User: A tryptophan sits among acidic residues on a helix of this target, a Mob1/phocein family protein from Strongyloidea. What should a nanobody offer this site?

Target sequence: MYGVIAEVCTKQSCPTMSGGSKYEYLWQDGAEYKKPTRVAAPDYMMLLMDWIEVRINDENIFPTSTNVPFPKDFRQICKKILTRLFRVFVHVYIHHFDRLVDIGAVCFVP

Starting nanobody: QVQLQESGGGLVQAGGSLRLSCAASGNKRSLRIMGWYRQAPGKEREFVAAILVSGLTNYADSVKGRFTISRDNAKNTVYLQMNSLKPEDTAVYYCASGQGQYWGQGTQVTVSS

Predicted starting complex, target first:
Amino acid sequence: MYGVIAEVCTKQSCPTMSGGSKYEYLWQDGAEYKKPTRVAAPDYMMLLMDWIEVRINDENIFPTSTNVPFPKDFRQICKKILTRLFRVFVHVYIHHFDRLVDIGAVCFVP
Amino acid sequence: QVQLQESGGGLVQAGGSLRLSCAASGNKRSLRIMGWYRQAPGKEREFVAAILVSGLTNYADSVKGRFTISRDNAKNTVYLQMNSLKPEDTAVYYCASGQGQYWGQGTQVTVSS
């Protein structure tokens, strides 16, 4: 889905990460992007995928051993991941719906 | 899995320029986001600049307009052009990738008045 959407979700077509006409999502990660930063949607998705990968591979967040406990803020971390993923789905669904229909990811129902 | 090697640090007078280089090797996914941090004695490490494989850049306010980050994706090398250097830019400069997962050994930049 990400690679297929990349053909239509470009810096030119989506110069901001938006959810409809009223919402703009700014990137912030506490590292390279400490301040909320406007980025094009494809850059947002790249930043998000890498940000998620770091976290799911971090044993101090997602332990692979029973000797390592979940962090106290585990639920908040998971909520943040899911919220950011939801923003991606909203963007794609609102702005690239025709592409989703074309690839068979959704069914168009009148 | 990622190796980062900084070069180009040194001593320069205030108002001068330096160009730092960071040669990277390893998993290309871990090199999509590369950047520079710096740490002055007695201070916490602070963000300087970052660049995505797409070419998108971001800068700390303290260096905006004076520093330019760039990258050569074919060579997996990131550069930091530092102009109009000030004594407060004196620090060890670290190359980083993978959103802070991988760090170089650092290169010293000293700006004298």
């Amino acid at each position: 889905m990400y690679g297929v959407i990349a053909e239509v979700c470009t810096k030119q077509s989506c110069p901001t990460m938006s959810g409809g006409s009223k919402y703009e999502y700014l990137w912030q990660d506490g590292a390279e992007y400490k301040k909320p930063t406007r980025v094009a949607a494809p850059d947002y998705m790249m930043l998000l995928m890498d940000w998620i990968e770091v976290r799911i591979n971090d044993e101090n967040i997602f332990p692979t051993s029973t000797n390592v406990p979940f962090p106290k803020d585990f639920r908040q971390i998971c909520k943040k991941i899911l919220t950011r993923l939801f923003r991606v789905f909203v963007h794609v669904y609102i702005h690239h719906f025709d592409r989703l229909v074309d690839i068979g990811a959704v069914c168009f129902v009148p | 899995q990622v190796q980062l090697q900084e070069s180009g640090g040194g001593l320069v007078q205030a108002g001068g320029s330096l160009r730092l280089s960071c040669a990277a090797s390893g998993n290309k996914r871990s090199l999509r986001i590369m950047g520079w941090y710096r740490q002055a004695p007695g201070k916490e490490r602070e963000f300087v600049a970052a660049i995505l494989v797409s070419g998108l850049t971001n800068y700390a306010d303290s260096v905006k307009g004076r520093f330019t980050i760039s990258r050569d994706n074919a060579k997996n090398t990131v550069y930091l052009q530092m102009n109009s250097l000030k004594p407060e830019d004196t620090a060890v400069y670290y190359c980083a990738s993978g959103q802070g997962q991988y760090w170089g050994q650092g290169t010293q930049v000293t700006v004298s008045s």

Advisor: That is the target's W51, between D50 and E53. Numbering is sequential along each chain, not by antibody convention. All structures and binding changes here are computed, not measured. Each mutant is compared with the reference, the best design so far.

User: What about R to H at position 29 in the binder's CDR1, where arginine forms a salt bridge with target E53?

Advisor: The prediction is essentially unchanged. Histidine only grazes target D50 and E53, so that bridge seems dispensable.

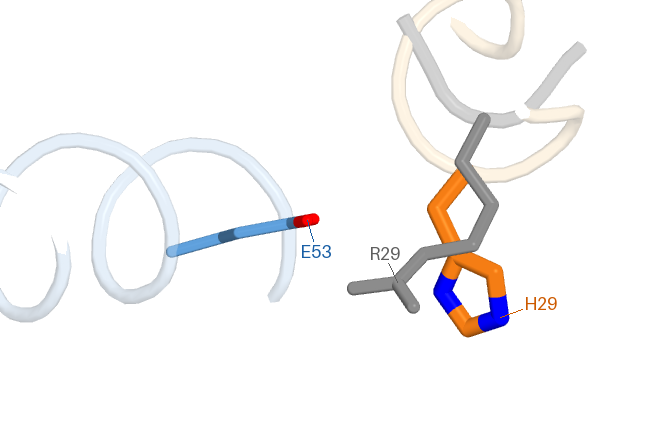
R to H at position 29 near target E53, with the old side chain gray, the new orange and target residues blue. Each close-up shows one of several predicted models, with close polar atoms joined by dashes; the text counts only contacts that most of the models share.

User: And L to Y at position 56? This CDR2 leucine rests against target V39 and D43.

Advisor: A large predicted loss, with no reliable placement of the binder. The ring may be too bulky here.

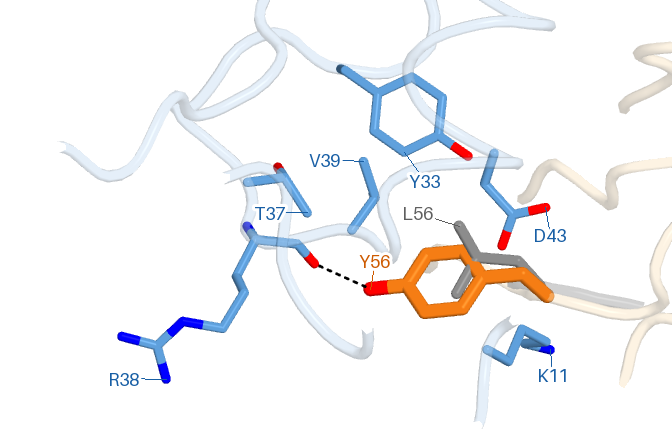
L to Y at position 56, near target V39 and D43.

User: Take L to N at position 31, I to T at 33, G to P at 100 and Q to R at 101 together. Binder L31 has no steady contact, I33 meets target L47 and D50, G100 grazes E32, and Q101 meets V54.

Advisor: This mutant comes out far behind in the prediction. No dependable binding arrangement emerges, and no single mutation can be blamed.

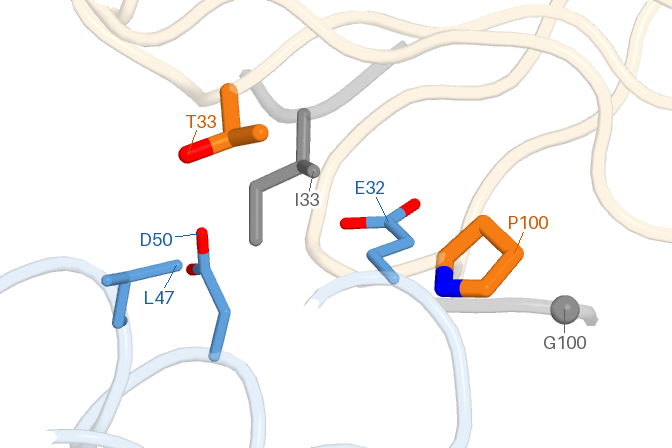
I to T at position 33 and G to P at 100, near target E32, L47 and D50.

User: What of R to W at position 32, A to P at 50, L to F at 52 and G to Y at 100? Binder R32 touches target M46 and pairs with D50, A50 and G100 lie by E32, and L52 contacts Y33, D43, M46 and L47.

Advisor: Together they bring a large predicted loss and an uncertain placement. Crowding is plausible, but their effects cannot be separated.

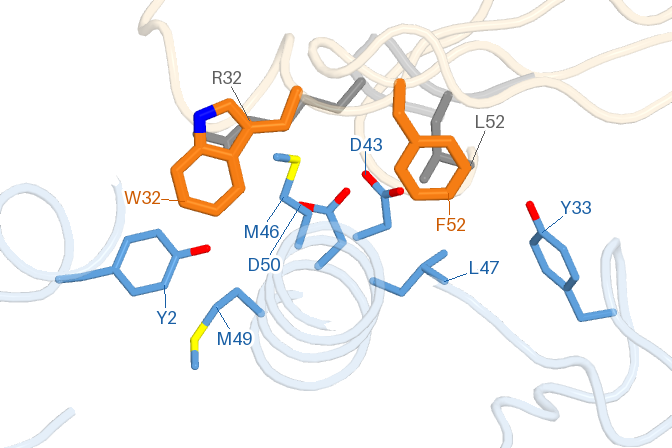
L to F at position 52 and R to W at 32, near target M46, L47 and D50.

User: And Q to R at position 101 alone, where the CDR3 glutamine leans on target V54?

Advisor: Predicted binding holds about level. Arginine keeps that contact, so this mutation alone does not explain the earlier combined loss.

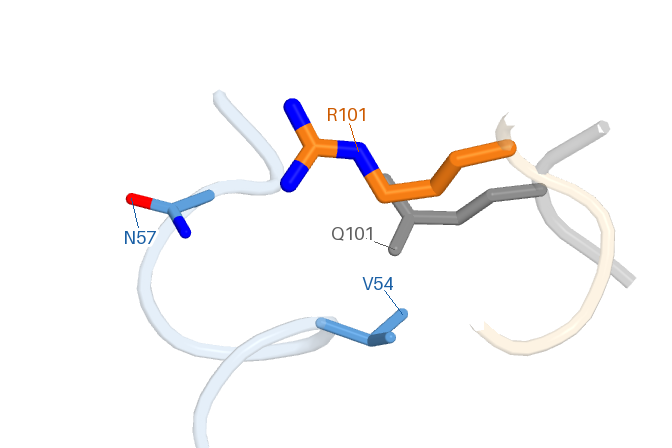
Q to R at position 101, near target V54 and N57.

User: How about L to S at position 56, replacing the leucine against target V39 and D43?

Advisor: It comes out ahead in the prediction and becomes the reference. Serine hydrogen-bonds to target K11 and D43, though binder V53 loses its packing with M46. A small hydroxyl probably suits these charged neighbours better.

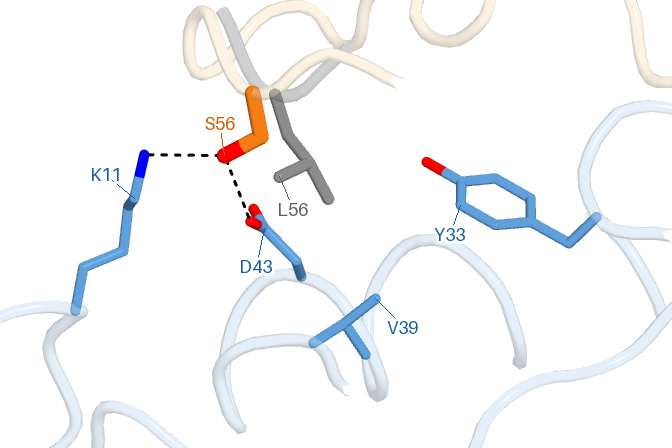
L to S at position 56, near target K11 and D43.

User: What about N to S at position 58? This CDR2 asparagine hydrogen-bonds to target E32's backbone and touches Y33.

Advisor: The predicted loss is large. Serine keeps Y33 and binder V53 regains target M46, but the hydrogen bond disappears, probably because serine is too short.

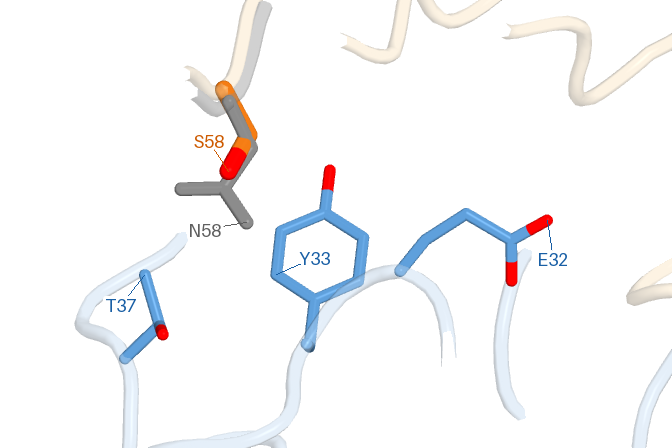
N to S at position 58, near target E32 and Y33.

User: And I to M at position 33, where isoleucine now contacts target E32, L47 and D50?

Advisor: A predicted gain makes this the reference. Methionine keeps E32 and L47 but leaves D50, while binder Q99 picks up target V54. Its flexibility may help, though the contacts give no clear explanation.

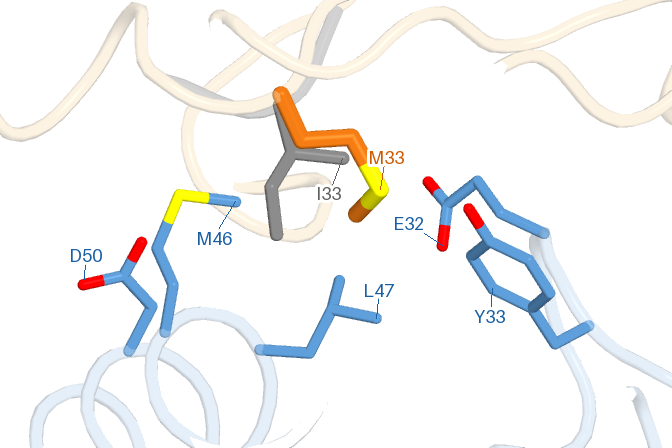
I to M at position 33, near target E32, L47 and D50.

User: What does G to Y at position 98 do? This CDR3 glycine only brushes target V54.

Advisor: It comes out roughly even in the prediction and is not kept. Tyrosine hydrogen-bonds to target D29 and meets E32, D50, W51 and V54, while binder Q99 adds hydrogen bonds. Losses may offset this: binder R29 and Q99 release target D50, and M33 releases L47.

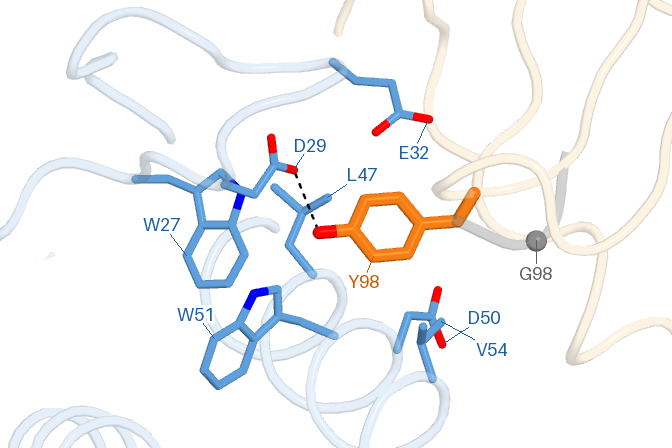
G to Y at position 98, near target D29, D50 and W51.

User: And S to L at position 56, where serine now only lightly touches target K11 and D43?

Advisor: The reversal comes out behind in the prediction. Leucine returns to V39 and D43, but binder R29, L52 and Q99 each lose a contact. Again, small and polar seems preferable.

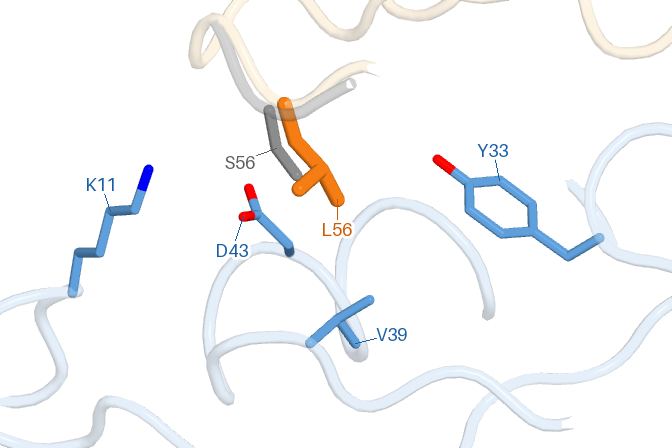
S to L at position 56, near target K11, V39 and D43.

User: What about S to P at position 54, whose serine hydrogen-bonds to target D43?

Advisor: That gives a large predicted loss. Proline lies against target M46 instead. It cannot donate a hydrogen bond and may distort CDR2.

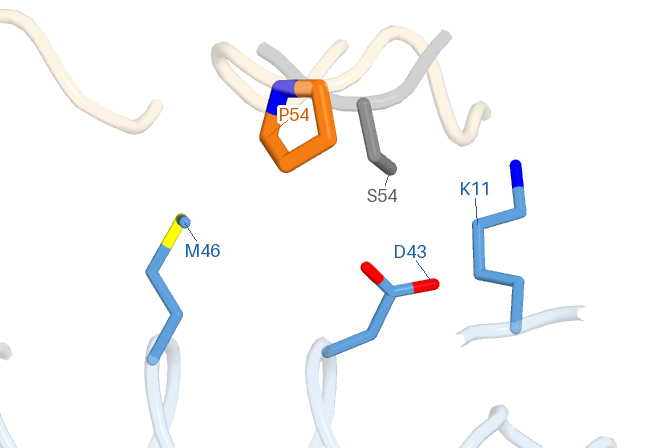
S to P at position 54, near target D43 and M46.

User: And L to P at position 52, where leucine covers target D43, M46 and L47?

Advisor: The prediction puts it far behind. Proline retains only D43, and binder Q99 loses target D50, W51 and V54. Uncovering the hydrophobic patch probably loosens the wider interface.

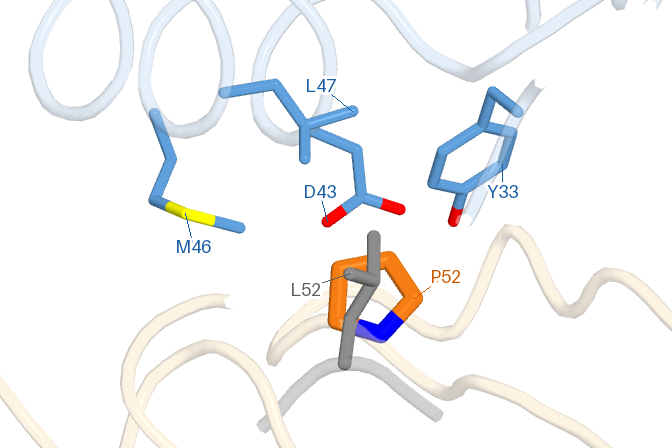
L to P at position 52, near target D43, M46 and L47.

User: How does R to T at position 32 fare, given arginine's contact with target M46 and salt bridge to D50?

Advisor: It shows a predicted loss. Threonine touches both residues but lacks the positive charge, a likely cause.

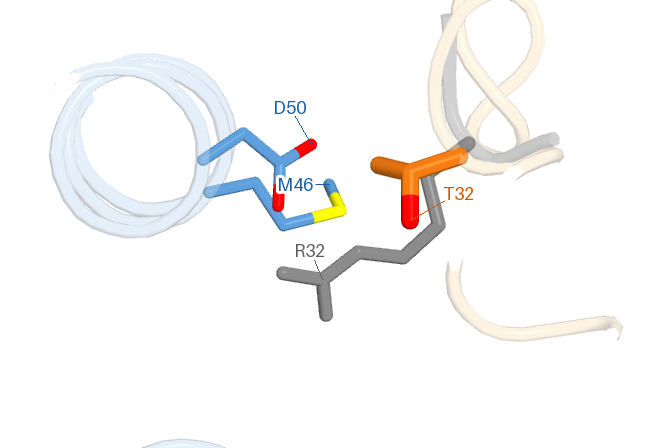
R to T at position 32, near target M46 and D50.

User: And R to M at position 32, replacing that same arginine?

Advisor: Here the predicted loss is large. Methionine keeps only target M46, suggesting that a long side chain cannot substitute for engaging D50.

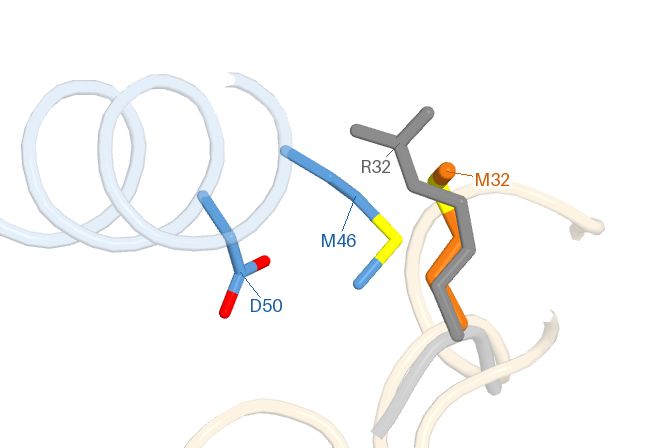
R to M at position 32, near target M46 and D50.

User: What about Q to K at position 101, where glutamine touches target V54?

Advisor: There is no appreciable predicted change. Lysine makes no lasting contact, so this position seems peripheral.

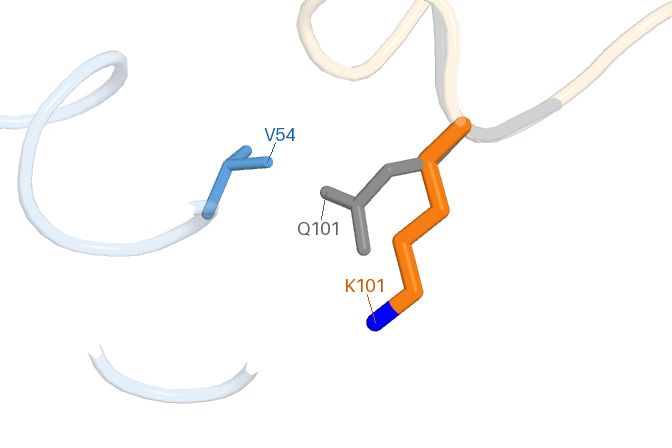
Q to K at position 101, near target V54.

User: Consider R to D at position 29, M to I at 33, V to L at 53 and G to Y at 98. Binder R29 pairs with target D50 and E53, M33 contacts E32 and L47, V53 grazes M46, and G98 grazes V54.

Advisor: The combination yields a predicted gain and becomes the reference. Binder D29 hardly reaches target D50, I33 covers M46, L47 and D50, and L53 rests on M46. Binder Y98 hydrogen-bonds to target W27 and D29 and lies against E32, L47, D50 and W51. Tyrosine alone is neutral in the prediction, so the mutations may cooperate, but none earns individual credit.

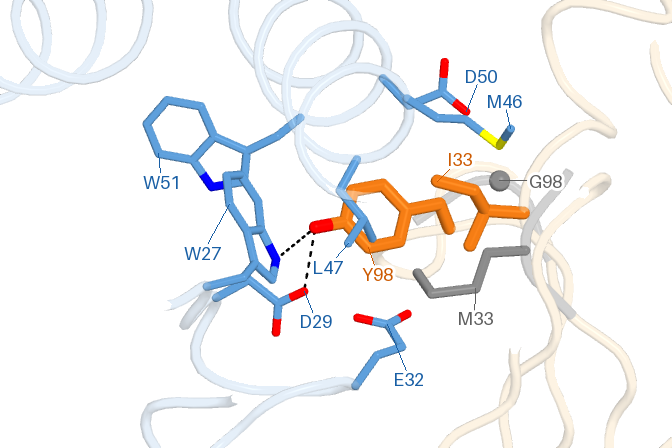
G to Y at position 98 and M to I at 33, near target W27, D29, L47 and W51.

User: Which design is best overall?

Advisor: That last mutant, which comes out far ahead of the start in the prediction, with a confidently modelled interface. It carries D29, L53, S56 and Y98, with isoleucine restored at 33.

Final nanobody: QVQLQESGGGLVQAGGSLRLSCAASGNKDSLRIMGWYRQAPGKEREFVAAILLSGSTNYADSVKGRFTISRDNAKNTVYLQMNSLKPEDTAVYYCASYQGQYWGQGTQVTVSS

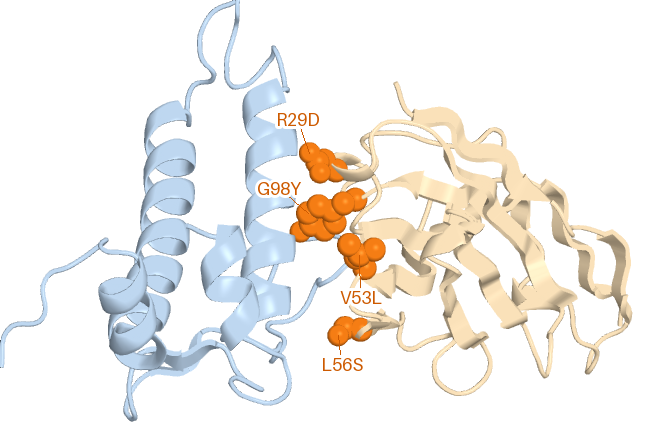
The final complex, target pale blue and binder pale orange, with side chains differing from the start as orange spheres.

User: So what does this target want?

Advisor: The predictions favor a positive binder R32 against target D50, and hydrophobic side chains at 33 and 52 over target M46 and L47. They favor small hydrogen-bonding serines at 54 and 56 near target K11 and D43, and N58 reaching target E32's backbone. Binder Y98 beside target W51, with Q99 bonding nearby, is favored only alongside other mutations. Positions 29 and 101 appear tolerant. The predictions disfavor proline at 52 or 54, bulk at 56, shortening 58 and removing the charge at 32.